A phenylalanine on a strand stood out in this site, which was otherwise made up of aliphatic side chains, threonines and charged residues, many of them on helices. The target was a DUF1508 domain-containing protein from Actinophytocola, and the binder was an 81-residue minibinder that faced it with its second and third helices.

Target sequence: MTPRFRFRRLPDGTIGWMLLGGNNRLIGMAATGSPTPAKAVSGAERAREVVATADITFMVADDRLWYWRIHDAGVLIAVSASGFARRLDALRAAKRFIRAATTAHVQLGVVTVPDRVRERPGPSRTGTR

Starting binder: DENEKKFEEWLKLLNETEELLKQGKYKEAAEKNRETVKKMVGFLVDVIVEKQENGGKYNEKGEKLYEKQKELVREVREAQQ

Predicted structure:
């Protein structure tokens, strides 16, 4: 299965691109959403053009995992979908993202991501689980 | 040397993109640039990774080609704005 960009509506109402790998794994995401689907598509196409010459940085988040981040001319454009135990693992993931994004197809259409989020309701009251 | 042949091919492709830009053929330059990036993405990633992991050093020819590719990616984008 070929890598591809898909689009989802984010909680803030904007549209973000997602890069899915050959096994439908989410491997990277737009750093920020776009106000319209058309602008999100343009953003994915721009990312496809620039990520192989962009800058990679890493951060350790509150979960103590490493995340890669990609910047084009100082602007954050893409972030890892997952955290990694070691910095080297995050680096290898960024490498895979760049290779996949550079060759990816754009799959039009906006997926309604809230359905997947609603499958994991947080604990909203005390109870035994 | 297989890498040397690929570096020569990469240089040729970069020069072709630059020539198209000089001729004002911006759509064609963008298409050429995209195909070059796709073809050479392995070397582009290697430059990024080796510089971060090996004290900022990679093959000198590869590093020069990388910097030229980065410049053309910016120039093509600006030409289409």
């Amino acid at each position: 299965m070929t890598p591809r960009f898909r689009f989802r509506r984010l909680p803030d109402g904007t549209i973000g691109w997602m890069l899915l790998g050959g096994n439908n794994r989410l491997i990277g995401m737009a750093a920020t959403g776009s106000p319209t689907p058309a602008k999100a598509v343009s953003g994915a196409e721009r990312a496809r053009e620039v990520v192989a010459t962009a800058d990679i940085t890493f951060m350790v988040a509150d979960d103590r995992l490493w995340y890669w981040r990609i910047h084009d001319a100082g602007v954050l454009i893409a972030v890892s979908a997952s955290g990694f135990a070691r910095r080297l693992d995050a680096l290898r993931a960024a490498k895979r993202f760049i290779r996949a994004a550079t060759t990816a197809h754009v799959q039009l259409g906006v997926v309604t991501v809230p359905d997947r989020v609603r499958e994991r309701p947080g604990p909203s009251r005390t109870g035994t689980r | 040397d297989e890498n040397e042949k690929k570096f020569e091919e990469w240089l040729k492709l970069l020069n072709e993109t630059e020539e198209l830009l000089k001729q004002g053929k911006y759509k064609e330059a963008a298409e050429k640039n995209r195909e070059t990036v796709k073809k050479m993405v392995g070397f582009l990633v290697d430059v990024i990774v080796e510089k971060q992991e090996n004290g900022g050093k990679y093959n000198e020819k590869g590093e020069k080609l990388y910097e030229k590719q980065k410049e053309l990616v910016r120039e093509v984008r600006e030409a289409q704005q």

All structures and binding effects described here were predicted by computer, and none was measured in an experiment. Each variant was made by mutating the running best binder and was then compared with it.

## Val45→Glu and Arg77→Asn

The first variant combined Val45→Glu in helix 2 with Arg77→Asn in helix 3, and predicted affinity fell sharply. Val45 had rested against the target's Lys95 and Ile98, while Arg77 had lain along target Arg46 and formed a salt bridge with Asp72. The variant could not be placed reliably on the target. Charging a nonpolar contact and removing an ion pair could both have hurt.

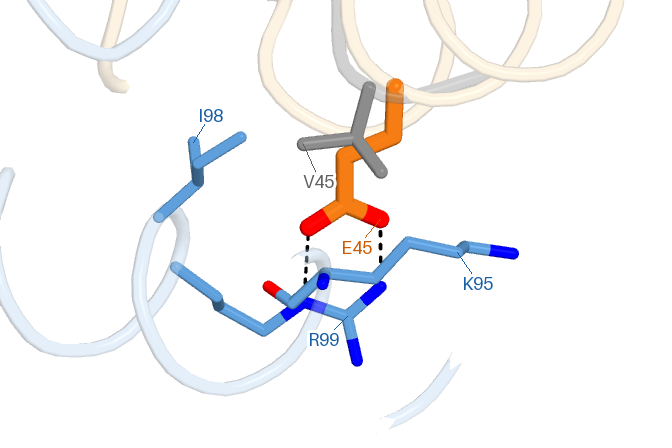
Val45→Glu near Lys95, Ile98 and Arg99, with the old side chain in gray, the new one in orange and target residues in blue. These views use one predicted model apiece and draw its polar contacts as dashes; the text counts only contacts that most of the models share.

## Arg34→Asn and Lys38→Leu

Arg34→Asn and Lys38→Leu, both in helix 2, gave a large predicted loss. Asn34 touched the target's Glu49 in place of Arg48, and Leu38 added target Thr103 to the lysine's contact with Thr102. Farther along, binder Glu53 lost its salt bridge to target Arg87, which hydrogen-bonded to binder Gln52 instead. Any relief from parting two arginines was apparently outweighed, though neither mutation could be blamed alone.

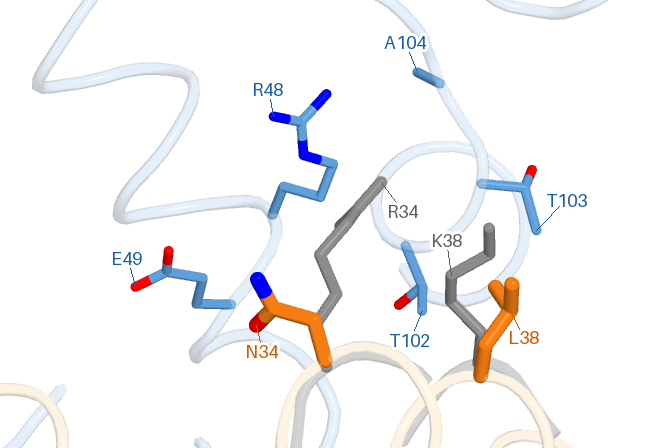
Arg34→Asn and Lys38→Leu beside target Arg48, Glu49, Thr102 and Thr103.

## Tyr66→His

With Tyr66→His in helix 3, the design ranked lower. The tyrosine had leaned on Thr53 in a target loop, whereas histidine only grazed that residue and Ala52. Binder Val73 also left target Val50, and new contacts elsewhere did not compensate. The smaller ring probably covered the loop less well.

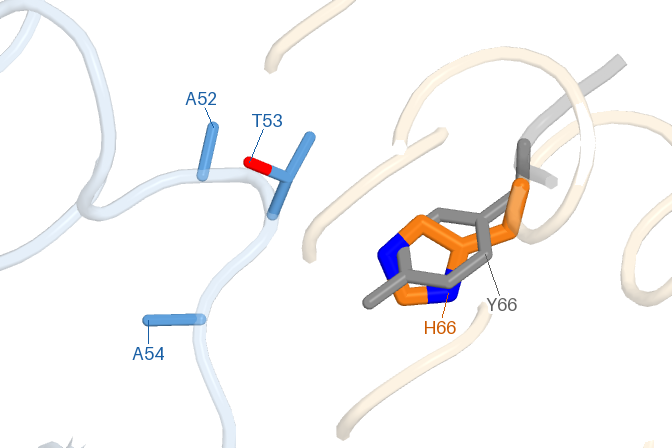
Tyr66→His next to target Ala52, Thr53 and Ala54.

## Ile48→Gln

Ile48→Gln in helix 2 produced a predicted gain. Isoleucine had offered only a nonpolar contact with the target's Ile56. Glutamine kept that contact and hydrogen-bonded to the backbone of target Ala52 and Ala54, suggesting that its amide satisfied polar loop atoms that a hydrocarbon could not. This variant became the running best.

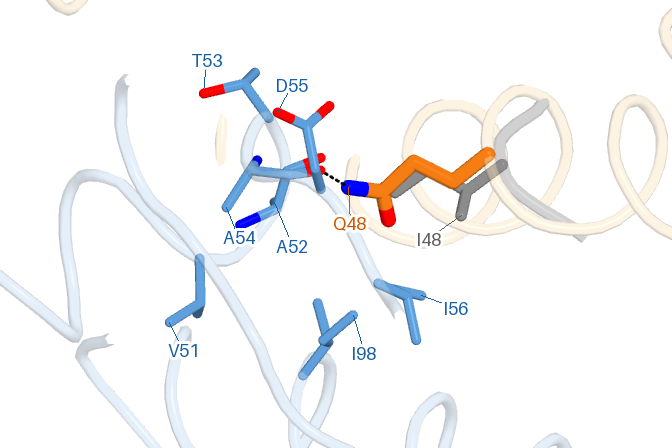
Ile48→Gln among target residues including Ala52, Ala54 and Ile56.

## Gly62→Leu

Predicted affinity dropped steeply with Gly62→Leu in helix 3. Neither residue made lasting contact with the target, yet the binder shifted. Its Gln52 lost the hydrogen bond to target Ile56, and its Glu53 parted from target Arg87 and Leu91. The effect seemed indirect, perhaps because the binder's own fold had little room for a side chain here.

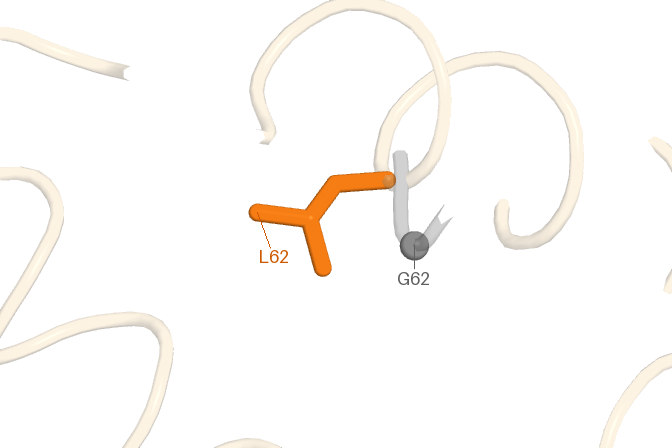
Gly62→Leu, with the old binder laid onto the new pose and no target residue near enough to draw.

## Val45→Glu and Gln48→Ile

Pairing Val45→Glu with the reversal Gln48→Ile, both in helix 2, was predicted to be very harmful. Glu45 formed a salt bridge and a backbone hydrogen bond with target Arg99, but gave up the valine's contact with Ile98. Ile48 could not hydrogen-bond to the target loop, and binder Glu53 lost its bridge to target Arg87. The loss exceeded what undoing the earlier gain would explain, so the glutamate probably did harm despite its new ion pair.

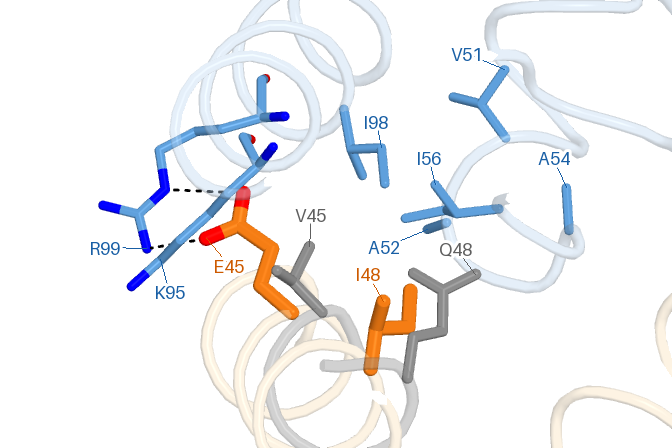
Gln48→Ile and Val45→Glu with target Ala52, Ile56, Lys95, Ile98 and Arg99.

## Tyr66→Leu

Tyr66→Leu in helix 3 led to a predicted loss. Leucine did not keep the tyrosine's hold on target Thr53, and binder Gln48 slipped off target Ile56. New salt bridges from binder Arg34 and Asp46 to target Glu49 and Lys95, respectively, did not make up the difference. Together with the histidine result, this suggested that the position needed tyrosine's reach.

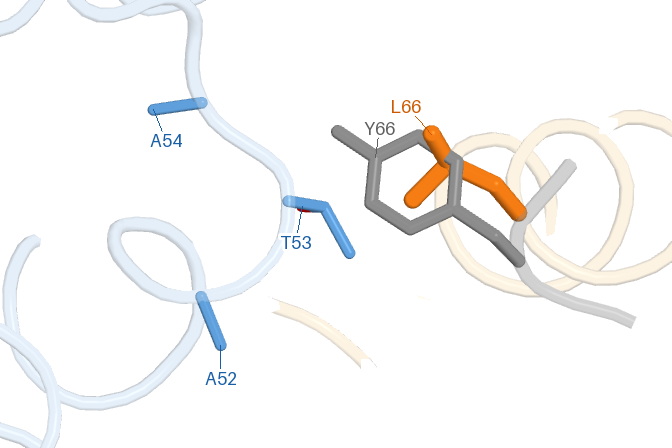
Tyr66→Leu alongside target Ala52, Thr53 and Ala54.

## Gln52→Trp and Lys70→Tyr

A variant carrying Gln52→Trp in helix 2 and Lys70→Tyr in helix 3 ranked far lower. Gln52 had hydrogen-bonded to the backbone of target Ile56, and Lys70 had touched target Thr53 while pairing with Asp55. No dependable model of the complex emerged. The bulky rings may have crowded the interface, or the polar interactions may have been missed.

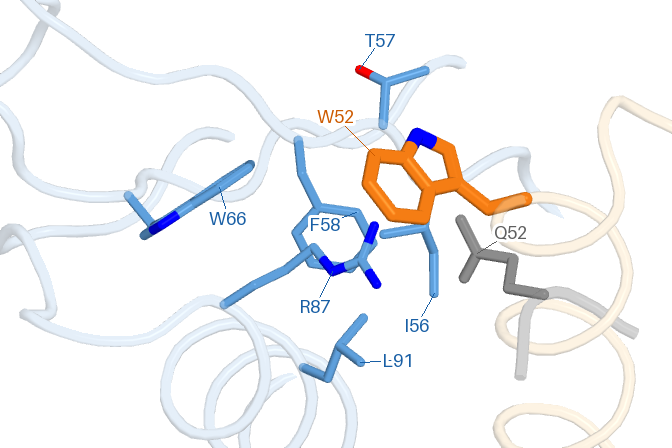
Gln52→Trp near target Ile56, Phe58, Arg87 and Leu91.

## Gln52→Glu

The single mutation Gln52→Glu lowered predicted affinity. The side chain traded its hydrogen bond to the backbone of target Ile56 for a salt bridge with target Arg87. That arginine already had a partner in binder Glu53, so a second acid may have added too little to repay losing the link to the strand.

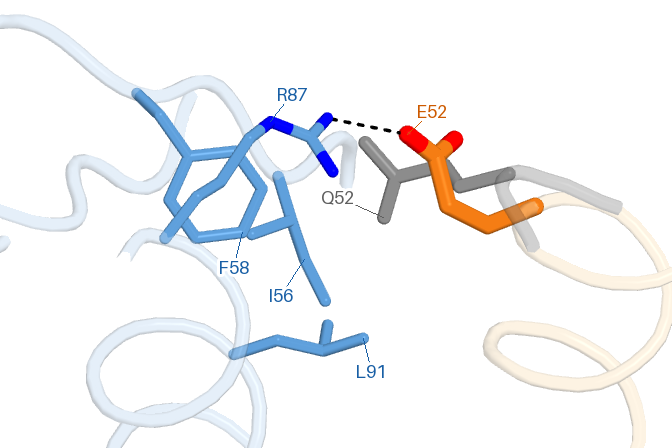
Gln52→Glu shown with target Ile56, Phe58, Arg87 and Leu91.

## Gln48→Asp and Arg77→Met

Gln48→Asp in helix 2 and Arg77→Met in helix 3 together caused a large predicted loss. Gln48 had bonded to the target's loop backbone, and Arg77 had paired with target Asp72 despite the like charge of nearby Arg46. The new binding arrangement was too uncertain to interpret. Aspartate is shorter than glutamine and lacks its hydrogen-bond donor, and methionine cannot form a salt bridge, so either could have been responsible.

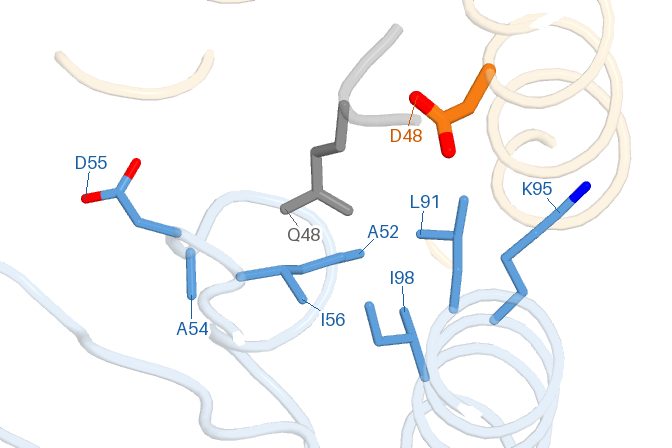
Gln48→Asp near target Ala52, Ala54, Asp55 and Ile56, with the variant laid onto the earlier design's pose.

## Val49→Glu

After Val49→Glu in helix 2, predicted affinity fell a long way. Valine had sat against the target's Leu91 and Lys95, and with glutamate the binder found no convincing placement. A nearby lysine might seem to invite an acid, but much of a lysine is hydrocarbon, and this patch probably acted as a nonpolar surface.

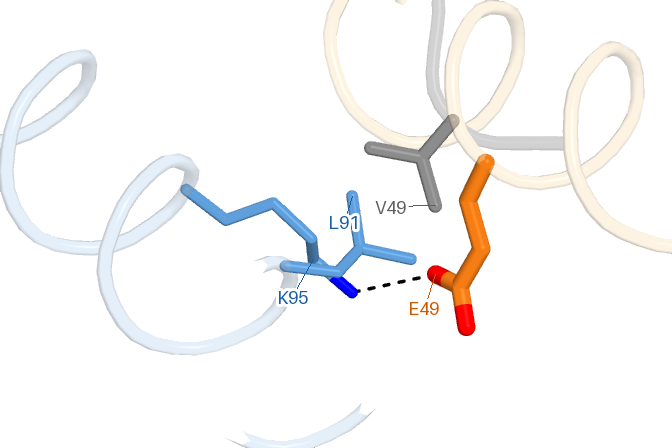
Val49→Glu beside target Leu91 and Lys95.

## Val49→Phe and Val73→Ile

Val49→Phe in helix 2 with Val73→Ile in helix 3 was predicted to be harmless, but no improvement. Phe49 retained the target's Leu91 and Lys95 and also reached Ile56, Phe58 and Ile98. Ile73 added target Thr53 to the existing contact with Val50. These broader contacts did not explain the level outcome, and neither mutation was kept.

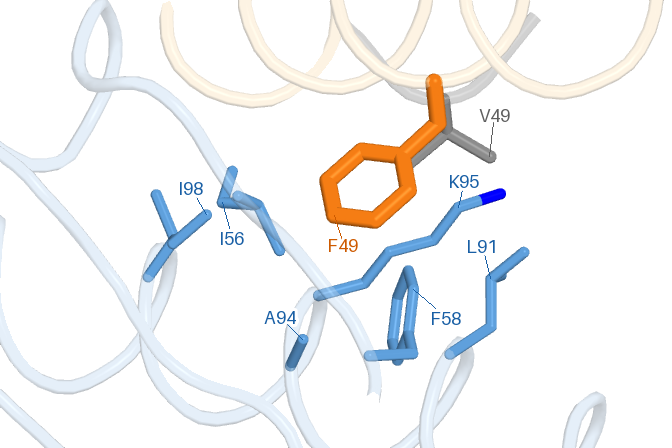
Val49→Phe among target Ile56, Phe58, Leu91, Lys95 and Ile98.

## Gln52→Leu

Predicted affinity rose with Gln52→Leu in helix 2. Leucine gave up the backbone hydrogen bond and settled against the target strand's Ile56 and Phe58. Covering these hydrophobic residues was probably worth more than the bond, or than the salt bridge that glutamate had made here. The running best now carried Gln48 and Leu52.

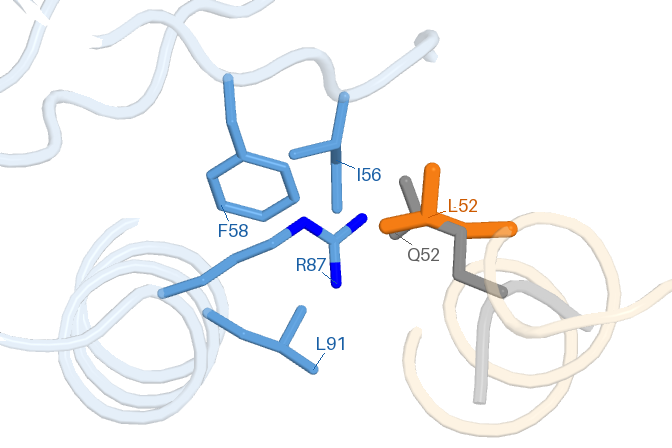
Gln52→Leu next to target Ile56, Phe58, Arg87 and Leu91.

## Val37→Leu and Glu75→Lys

Adding Val37→Leu in helix 2 and Glu75→Lys in helix 3 made the design rank higher. Val37 had only skimmed the target's Ala52 and Thr102, whereas the longer leucine lay against Glu49. Binder Arg34 gained a hydrogen bond to the backbone of target Ala104, and binder Leu44 met target Thr53. Position 75 had no stable target contact before or after, but its charge reversal could have acted indirectly. Both mutations were carried forward, with their separate contributions unknown.

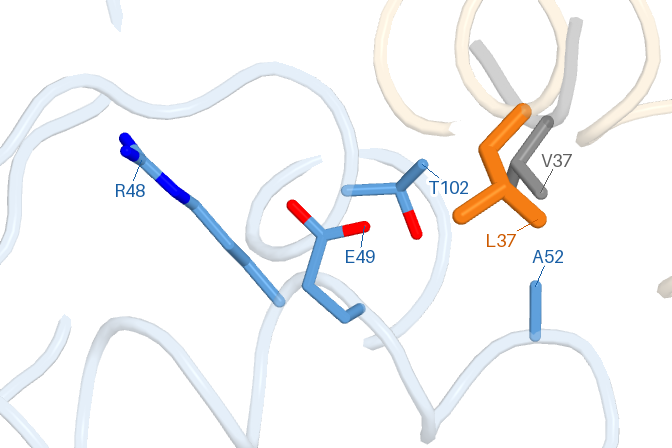
Val37→Leu near target Arg48, Glu49, Ala52 and Thr102.

## Lys38→Thr

Lys38→Thr in helix 2 left predicted affinity essentially unchanged. In the running best, lysine rested on target Thr103, while the shorter threonine only brushed Thr102 and Thr103. That contact apparently contributed little, and the lysine was retained.

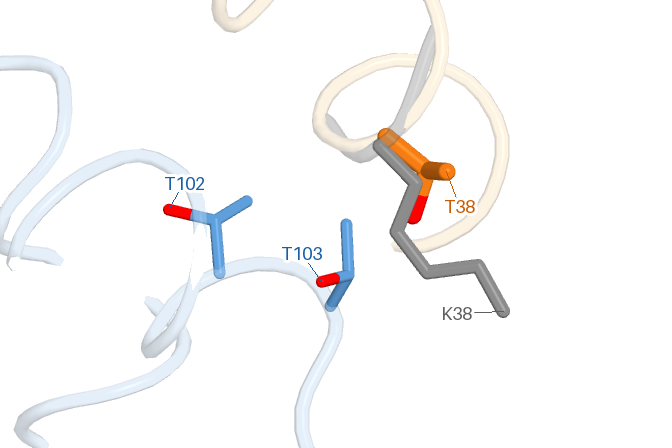
Lys38→Thr beside target Thr102 and Thr103.

## Arg34→Gln

Arg34→Gln in helix 2 was predicted to be neutral. Both side chains lay against target Arg48 and hydrogen-bonded to the backbone of Thr102. Glutamine removed the close approach of like charges and bonded to the target backbone at Arg48 instead of Ala104. The exchanges may have balanced out, and the running best stayed as it was.

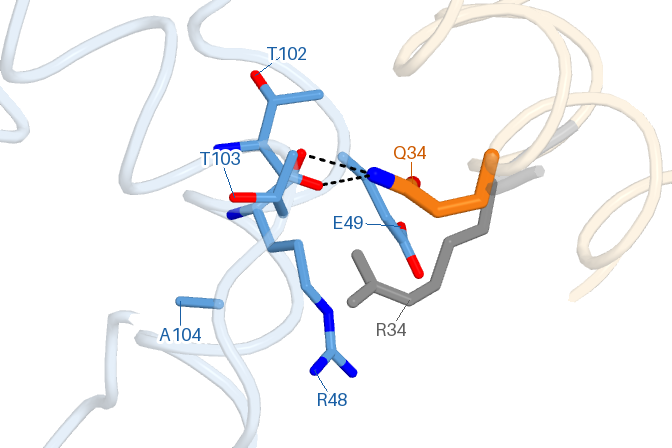
Arg34→Gln with target Arg48, Glu49, Thr102 and Ala104.

## The resulting binder

The best design overall carried Val37→Leu, Ile48→Gln, Gln52→Leu and Glu75→Lys. It ranked far higher than the starting binder, and its interface was predicted with confidence.

Final binder: DENEKKFEEWLKLLNETEELLKQGKYKEAAEKNRETLKKMVGFLVDVQVEKLENGGKYNEKGEKLYEKQKELVRKVREAQQ

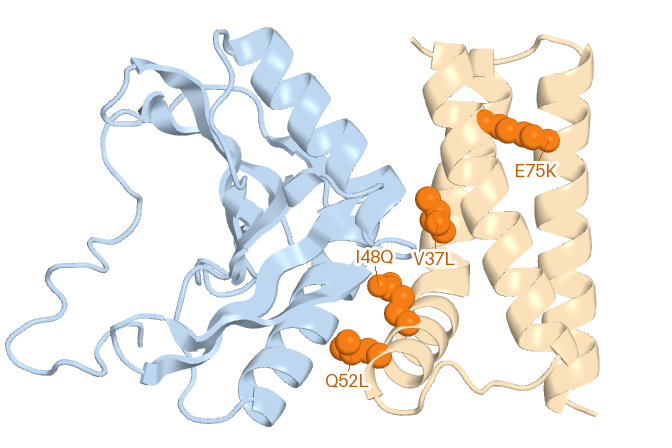
The whole final complex, with the target in pale blue, the binder in pale orange and side chains that differ from the start as orange spheres.

## What the predictions favored

Along binder helix 2, the predictions favored a mostly nonpolar face. Val41, Val45 and Val49 covered the target's helical surface from Leu91 to Thr102, and Leu52 met target Ile56 and Phe58. Binder position 48 did best with a neutral amide, which in the final model bonded to the backbone of target Val51 and Ala52. The binder's Leu37 and Lys75 were supported only as a pair, while positions 34 and 38 each tolerated a polar replacement made singly.

On helix 3, tyrosine was preferred at position 66, against target Thr53. Salt bridges from binder Glu53 to target Arg87 and from binder Arg77 to target Asp72 remained in the final design, though neither was tested alone. The predictions argued against acids at binder positions 49 and 52, probably at 45 and possibly at 48, even where a new salt bridge could form. They also disfavored shorter side chains at position 66 and a bulky replacement for the binder's Gly62.